# Single swaps in a nanobody against a DjlA N-terminal domain-containing protein

The target was a bacterial co-chaperone DjlA N-terminal domain-containing protein, or possibly one domain of it: MSEQVKQTIALYNYIDESPYLSQSQAEKAREYARVGEWAISLEYICLCVASNLSKQNKHLTETEIKTLETLVAMVEEDEEDAFNHDYFKIVVDR

The starting binder was a nanobody of 119 residues: QVQLVESGGGLVQAGGSLRLSCTASGRNVNPVLSAWFRQAPGKEREFLATVNWDDDPTYYMDSVKGRFTISRDKGKNTVYLQMDSLKPEDTAVYYCTARGRGGSSRRYWGQGTQVTVSS

Here is the predicted structure of the unmutated complex.
């Protein structure tokens, strides 16, 4: 349990369930989360999701947006401003 | 310690092109994500494009998609913004950013380079 922090678990759960990440993108996002770079993991997730949504001309649902908001809050739980919110904006404002 | 230096700005006529460069100097920079922003007088900062240094995903805002291309060169610790088909509304100060490993203190901003597009 001490080796499995809640931020890593939450990111893994999102990555495993996301329909917007390729297998290679998912593996890279997991690696960032595994080594404790949670803000980078979520920034990378947002980049990939935004890129893939743009290619498919799709948008996130309200539920999917709320899920990302929860992840942003969790990633910043121990350090205010850890996450660059511009990456959240590129996913939700399209 | 770490400095991001933008270059390549200047005055250009509408329809023209510019290539901006952003070079990171300092020890242990090791960027993971880089992005370009711009800010025109009296307006909020605008996100333009972002790239991951380890693989290929990029993203562009609709206002620049198809006209601007972000790229990077690991050997030179440099990220680029190729700007084609420039318009007067692209006039702004352009900033690069980089994110390295190690938390919020590893986010860096350049001082900016002016781009002016005349009609």
């Amino acid at each position: 349990m001490s080796e499995q922090v809640k931020q890593t678990i939450a990111l893994y759960n999102y990555i495993d369930e996301s329909p917007y990440l390729s297998q290679s993108q998912a593996e890279k996002a997991r690696e960032y989360a595994r080594v404790g770079e949670w803000a980078i993991s979520l920034e990378y997730i947002c980049l990939c999701v935004a890129s893939n949504l743009s290619k498919q001309n799709k948008h996130l649902t309200e539920t999917e947006i709320k899920t990302l908001e929860t992840l942003v809050a969790m990633v910043e739980e121990d350090e205010e401003d850890a996450f660059n919110h511009d990456y959240f904006k590129i996913v939700v404002d399209r | 310690q770490v400095q991001l230096v933008e270059s390549g700005g200047g005055l250009v006529q509408a329809g023209g092109s510019l290539r901006l460069s952003c070079t990171a100097s300092g020890r242990n920079v090791n960027p993971v994500l880089s992005a370009w922003f711009r800010q025109a007088p009296g307006k909020e900062r605008e996100f333009l494009a972002t790239v991951n240094w380890d693989d290929d995903p990029t993203y562009y805002m609709d206002s620049v998609k198809g006209r601007f291309t972000i790229s990077r060169d690991k050997g030179k610790n440099t990220v680029y913004l190729q700007m084609d088909s420039l318009k007067p509304e692209d006039t702004a100060v352009y900033y690069c950013t980089a994110r390295g490993r190690g938390g919020s203190s590893r986010r860096y901003w350049g001082q900016g380079t002016q781009v002016t597009v005349s009609s």

The site was largely helical, presenting aromatic and aliphatic target residues (Tyr32, Ile40, Tyr44, Leu47, Tyr87, Ile90) alongside acidic ones (Glu37, Glu43, Glu79, Asp86). The nanobody met it with its three complementarity-determining regions (CDRs) and part of its framework. Numbering is sequential along each chain and follows no antibody scheme.

Each mutant carried one script-chosen swap in the running best, initially the starting binder. Every structure and binding outcome described here was predicted by computation, and none was measured.

## 1. Arg107Tyr

Arg107, in CDR3, hydrogen-bonded to the backbone of target Asp81 and lay against target Asn84. With tyrosine there, the binder was predicted to bind more strongly, and it became the running best.

Tyr107 gave up the backbone bond but both rested on and hydrogen-bonded to target Asn84. That bond may have helped, although an exchange of polar contacts does not establish a general preference for tyrosine.

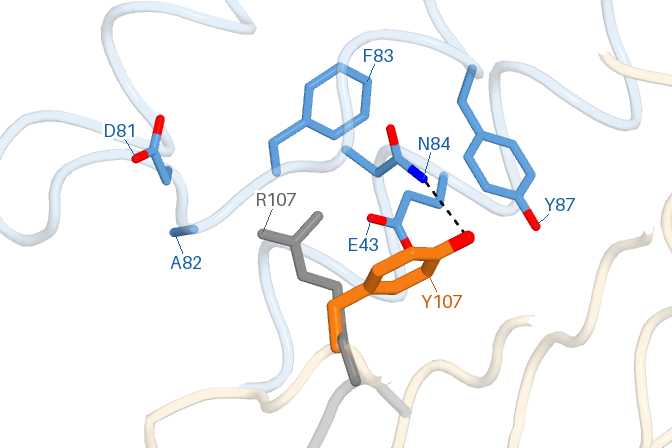
Arg107Tyr, with the old side chain in gray, the new one in orange, and target residues including Asp81 and Asn84 in blue. Each close-up shows one of several predicted models, with close polar atoms joined by dashes; the description keeps to bonds found in a majority of the models.

## 2. Arg99Ser

Arg99, in CDR3, formed a salt bridge with target Glu43, touched target Ile40 and hydrogen-bonded to the backbone of target Ala82. For the serine mutant, modelled association was disfavored relative to the running best.

Ser99 made only a hydrogen bond to target Glu43. The pose shifted, and binder Thr50 lost its hold on target Tyr87. Serine presumably lacked the reach and charge to tie arginine's partners together.

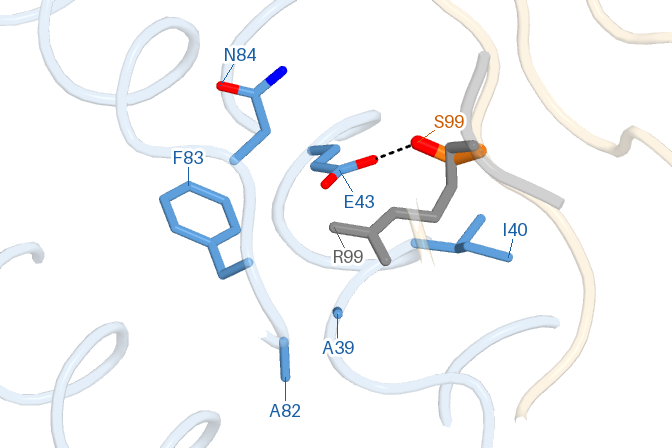
Arg99Ser beside target Ile40, Glu43 and Ala82.

## 3. Val32His

Binder Val32, in CDR1, sat against target Tyr32 and Ile40. The histidine mutant was expected to bind less avidly than the running best.

His32 kept both neighbors, and binder Asp55 even gained a salt bridge with target Lys28, so the contacts did not readily explain the loss. A larger, more polar ring may have suited this hydrophobic patch less well.

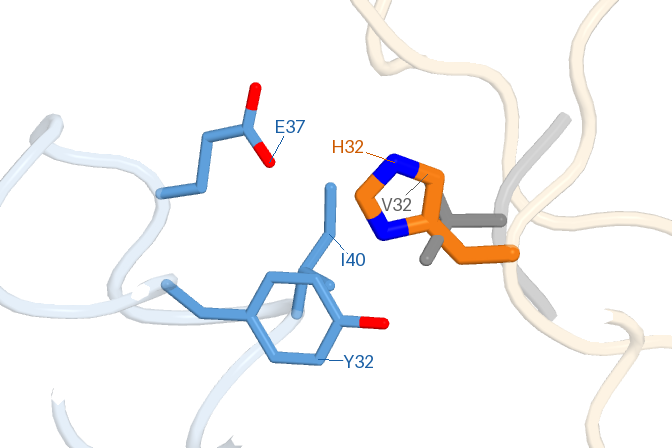
Val32His with target Tyr32, Glu37 and Ile40.

## 4. Asn52Leu

Asn52, in CDR2, hydrogen-bonded to target Tyr32 and leaned on target Tyr44. The prediction for leucine was a large loss in affinity.

Leu52 still touched target Tyr44, but the hydrogen bond vanished, as did those from binder Asp54 to target Tyr32 and binder Asp55 to target Tyr44. The asparagine amide probably organized a polar network that a similarly sized hydrocarbon could not sustain.

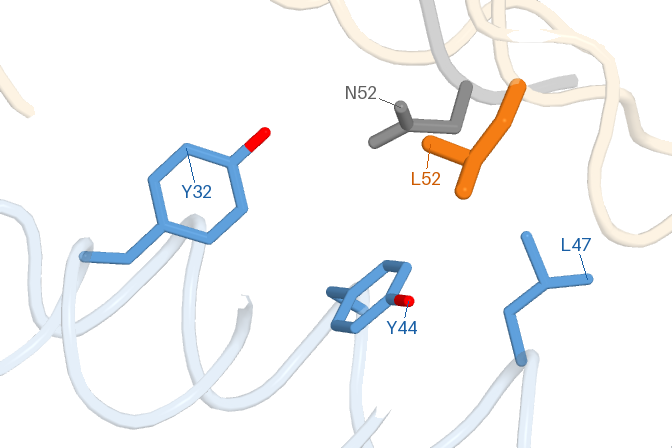
Asn52Leu among target Tyr32, Tyr44 and Leu47.

## 5. Tyr107Ser

This swap replaced the CDR3 tyrosine that rested on and hydrogen-bonded to target Asn84. Of the two designs, the running best was predicted to be by far the better binder.

Ser107 only grazed target Asn84, and a new bond from binder Ser105 to target Glu79 did not compensate. A hydroxyl on so short a side chain was apparently insufficient.

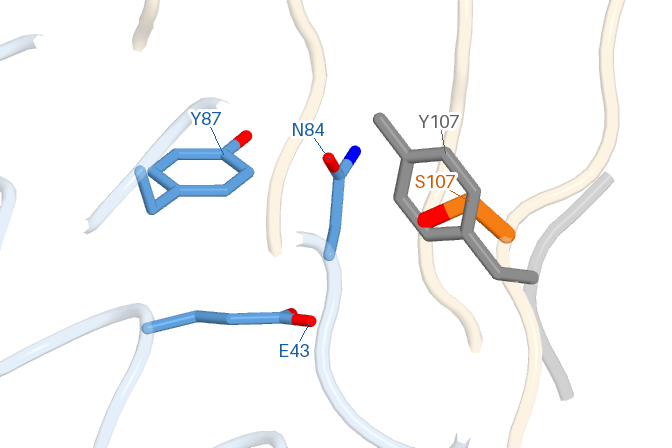
Tyr107Ser near target Glu43, Asn84 and Tyr87.

## 6. Asp55Gly

Asp55, in CDR2, lay against target Tyr44 and hydrogen-bonded to it. The glycine mutant was computed to bind about as strongly as the running best and was not carried forward.

Gly55 had no stable partner. Binder Asp54 traded its bond to target Tyr32 for a salt bridge with target Lys28, while binder Arg45 lost its bridge to target Asp86. These changes may have offset one another, or mattered little.

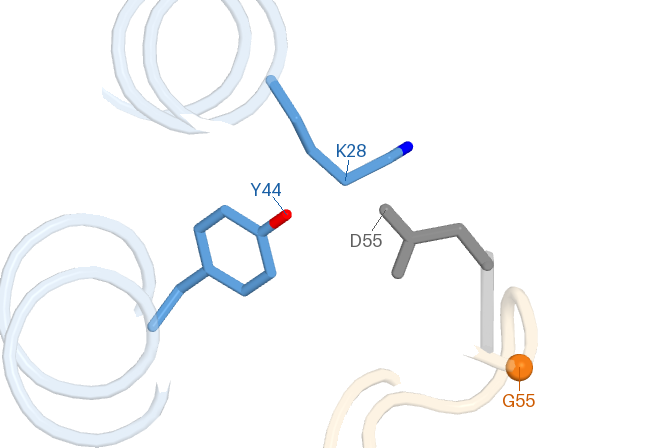
Asp55Gly with target Lys28 and Tyr44.

## 7. Asp55Ser

Serine next replaced the same aspartate, a partner of target Tyr44. Predicted association was on par with the running best, which was retained.

Ser55 merely brushed target Tyr44, and binder Ser104 gained contact with target Ala82. Together with the glycine result, this suggested that the aspartate's hydrogen bond was dispensable.

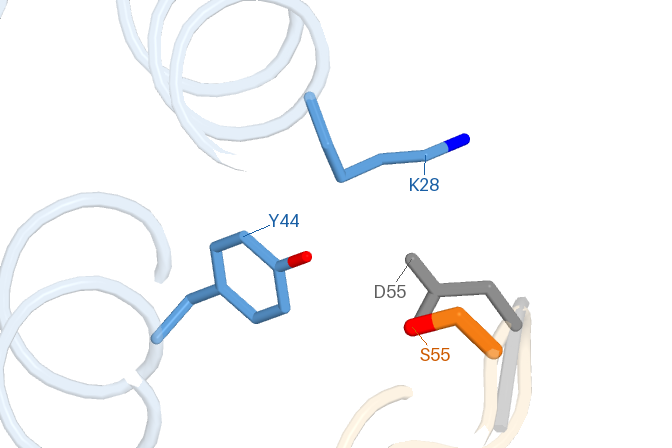
Asp55Ser beside target Lys28 and Tyr44.

## 8. Ser104Pro

In the running best, Ser104 of CDR3 made only glancing contact with target Glu79. The proline mutant was expected to bind much as the running best did, and it was not kept.

Pro104 made no lasting contact with the target. The position seemed peripheral enough to tolerate a more constrained backbone.

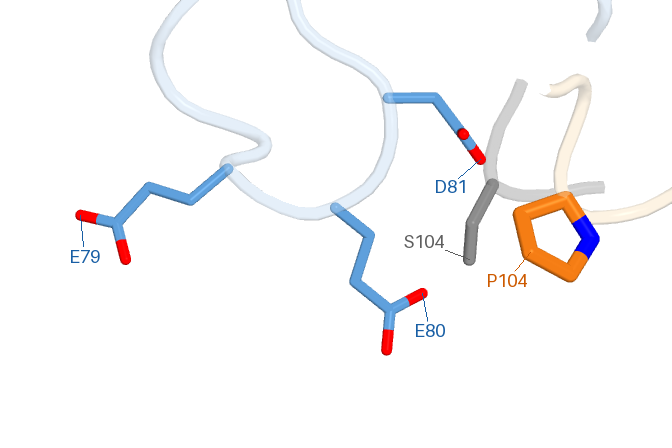
Ser104Pro near target Glu79, Glu80 and Asp81.

## 9. Tyr107Asp

Aspartate took the place of binder Tyr107, which engaged target Asn84 through both close contact and a hydrogen bond. The calculation pointed to a large drop in affinity.

Asp107 still hydrogen-bonded to target Asn84, but no longer lay against it and brought a negative charge close to target Glu43. Repulsion and lost bulk probably both contributed, and the hydrogen bond alone seemed inadequate.

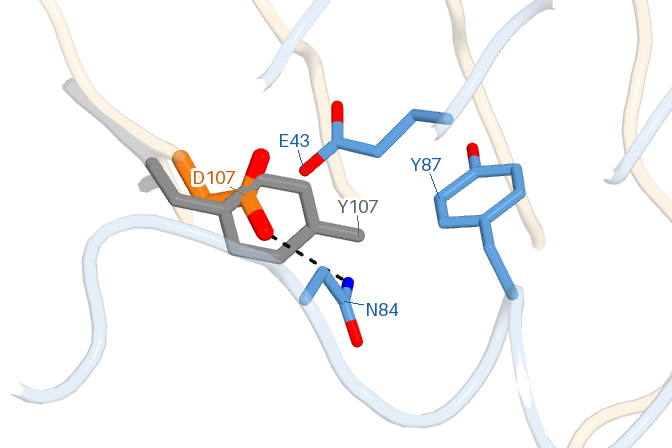
Tyr107Asp with target Glu43, Asn84 and Tyr87.

## 10. Thr58Ile

Thr58, in CDR2, lightly touched target Leu47 and Ser51. Between the running best and the isoleucine mutant, the better predicted binder was the running best.

Ile58 made a backbone hydrogen bond to target Ser51, and binder Phe47 gained contact with target Tyr87. Nothing in these contacts accounted for the decline.

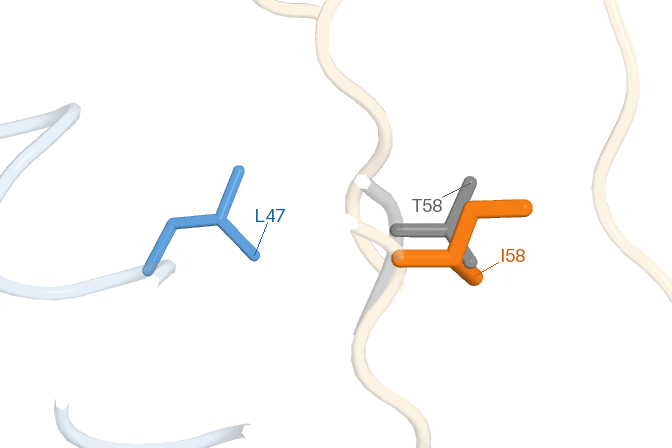
Thr58Ile beside target Leu47.

## 11. Tyr59Arg

Tyr59, in CDR2, lay across target Ala50, Ser51 and Ile90. With arginine there, the binder was predicted to bind far more weakly than the running best.

Arg59 retained only target Ala50. A flexible, charged chain was likely a poor substitute for a flat ring on this uncharged, partly hydrophobic patch.

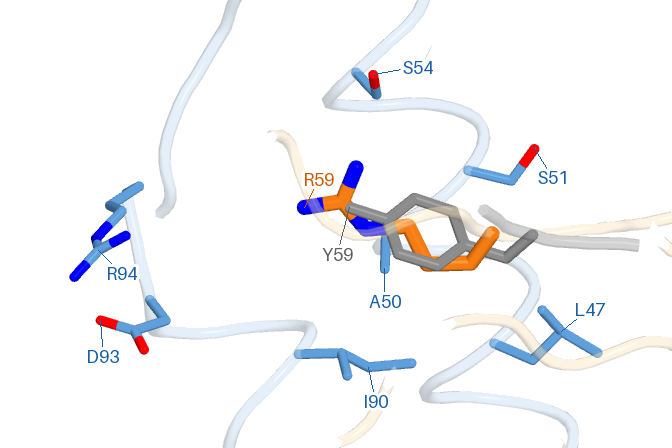
Tyr59Arg among target Ala50, Ser51, Ile90 and Arg94.

## 12. Thr58Val

Valine replaced binder Thr58, which skimmed target Leu47 and Ser51. The mutant's computed association matched that of the running best closely, and threonine stayed.

Val58 made the same backbone bond to target Ser51 as isoleucine had, so that bond could not distinguish them. Valine may have been tolerated because it is close to threonine in size and shape.

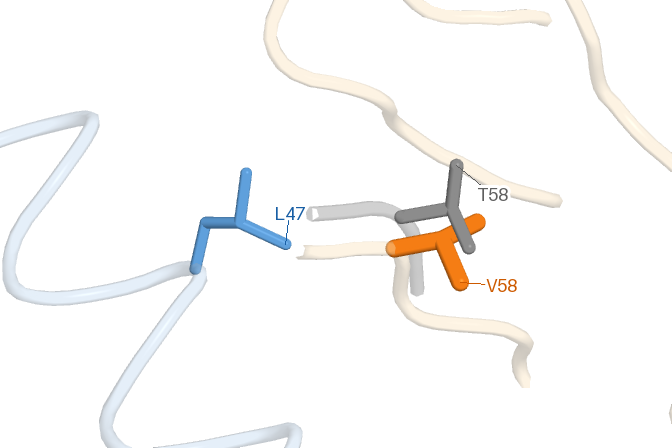
Thr58Val with target Leu47.

## 13. Pro57Val

Pro57, in CDR2, nestled against target Tyr44 and Leu47. The valine mutant was expected to bind more avidly, and it became the running best, carrying Tyr107 with it.

Val57 kept target Leu47 but not Tyr44, while binder Ser104 gained contact with target Ala82. The contacts offered no clear explanation, although valine may have relaxed the backbone while preserving a hydrophobic contact.

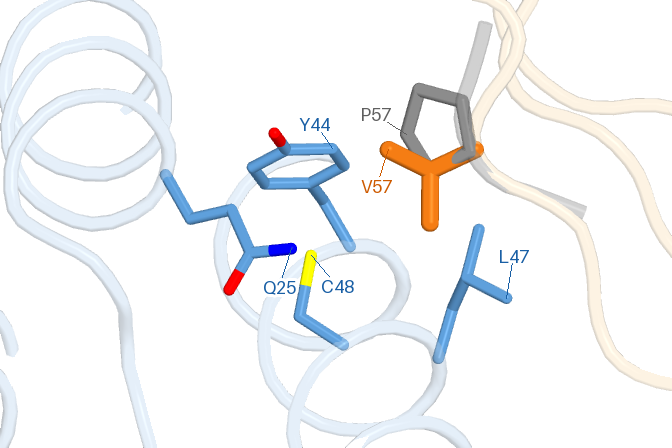
Pro57Val near target Tyr44, Leu47 and Cys48.

## 14. Arg99Gln

Binder Arg99 still linked target Ile40, Glu43 and the Ala82 backbone. For glutamine, the prediction was a loss in affinity.

Like serine, Gln99 managed only a hydrogen bond to target Glu43. Since a longer neutral residue also fell short, arginine's charge and full reach probably mattered, though neither swap separated the two.

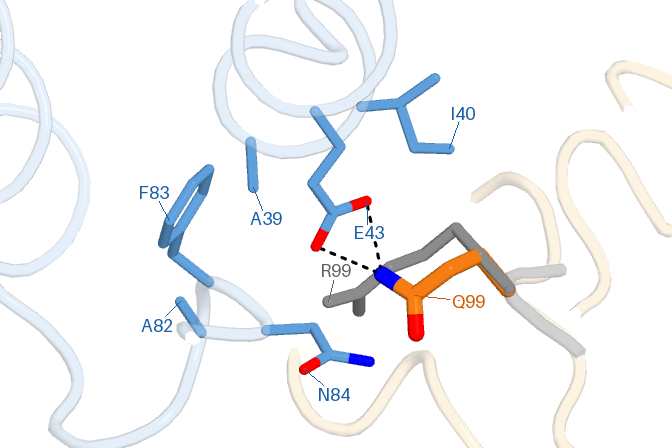
Arg99Gln with target Ile40, Glu43 and Ala82.

## 15. Tyr107Arg

This swap returned binder Tyr107, the partner of target Asn84, to the original arginine, now alongside binder Val57. Neither design emerged as the better predicted binder, and tyrosine was retained.

Arg107 again lay against target Asn84 and bonded to the target Asp81 backbone. Binder Arg101 and Ser104 regained contacts with target Glu37 and Glu79, respectively. Tyrosine's earlier advantage may therefore have been modest or dependent on the rest of the binder.

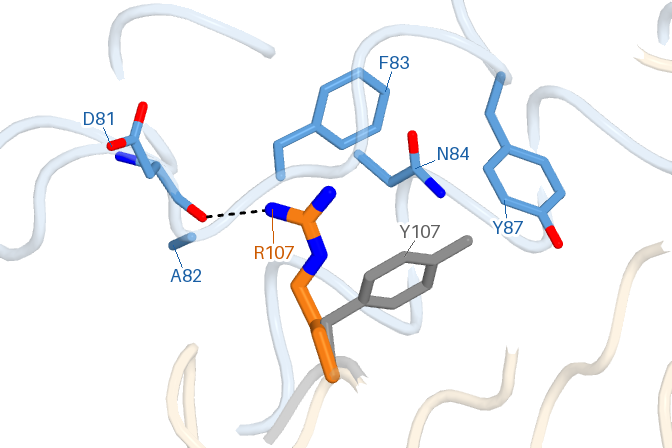
Tyr107Arg beside target Asp81, Ala82 and Asn84.

## 16. Gly102Tyr

Gly102, in CDR3, hydrogen-bonded through its backbone to target Glu37. The tyrosine mutant was modelled as binding about as strongly as the running best and was not adopted.

Tyr102 lost that bond and scarcely reached target Glu37, suggesting that neither the bond nor the added ring counted for much.

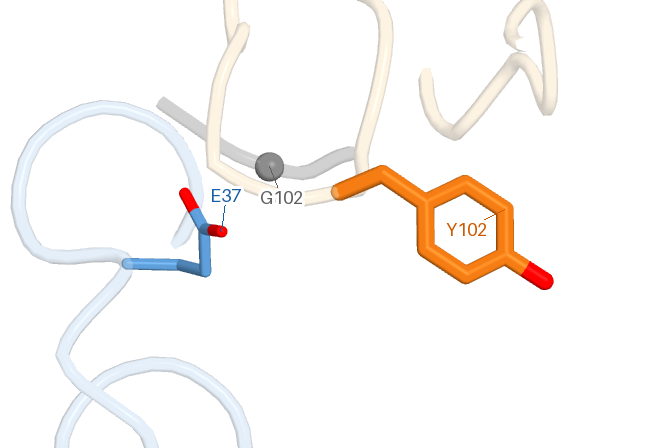
Gly102Tyr near target Glu37.

## The resulting design and the target's preferences

The best design overall combined Arg107Tyr and Pro57Val: QVQLVESGGGLVQAGGSLRLSCTASGRNVNPVLSAWFRQAPGKEREFLATVNWDDDVTYYMDSVKGRFTISRDKGKNTVYLQMDSLKPEDTAVYYCTARGRGGSSRYYWGQGTQVTVSS

It was predicted to bind far better than the starting nanobody, and its interface was modelled with confidence.

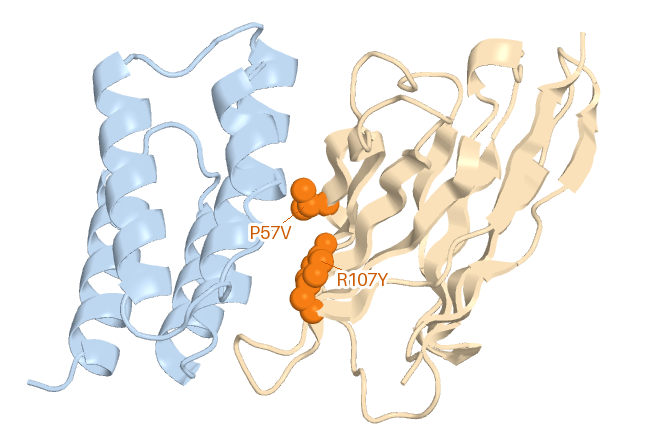
The final complex, with the target in pale blue, the binder in pale orange, and the Pro57Val and Arg107Tyr side chains as orange spheres.

In the binder's CDR3, the predictions favored a long, positive arginine at 99, paired with target Glu43, and a large residue at 107, tyrosine or arginine, against target Asn84. In CDR2, they favored the amide of Asn52 bonding to target Tyr32, the ring of Tyr59 over target Ala50, Ser51 and Ile90, and valine rather than proline at 57 beside target Leu47. In CDR1, compact, nonpolar Val32 was preferred to histidine. Binder positions 55, 102 and 104 tolerated the swaps tried without predicted benefit, and position 58 accepted valine but fared worse with isoleucine.

The predictions argued against neutral replacements for binder Arg99, and most strongly against a hydrocarbon side chain at 52, arginine at 59, and a small or acidic residue at 107.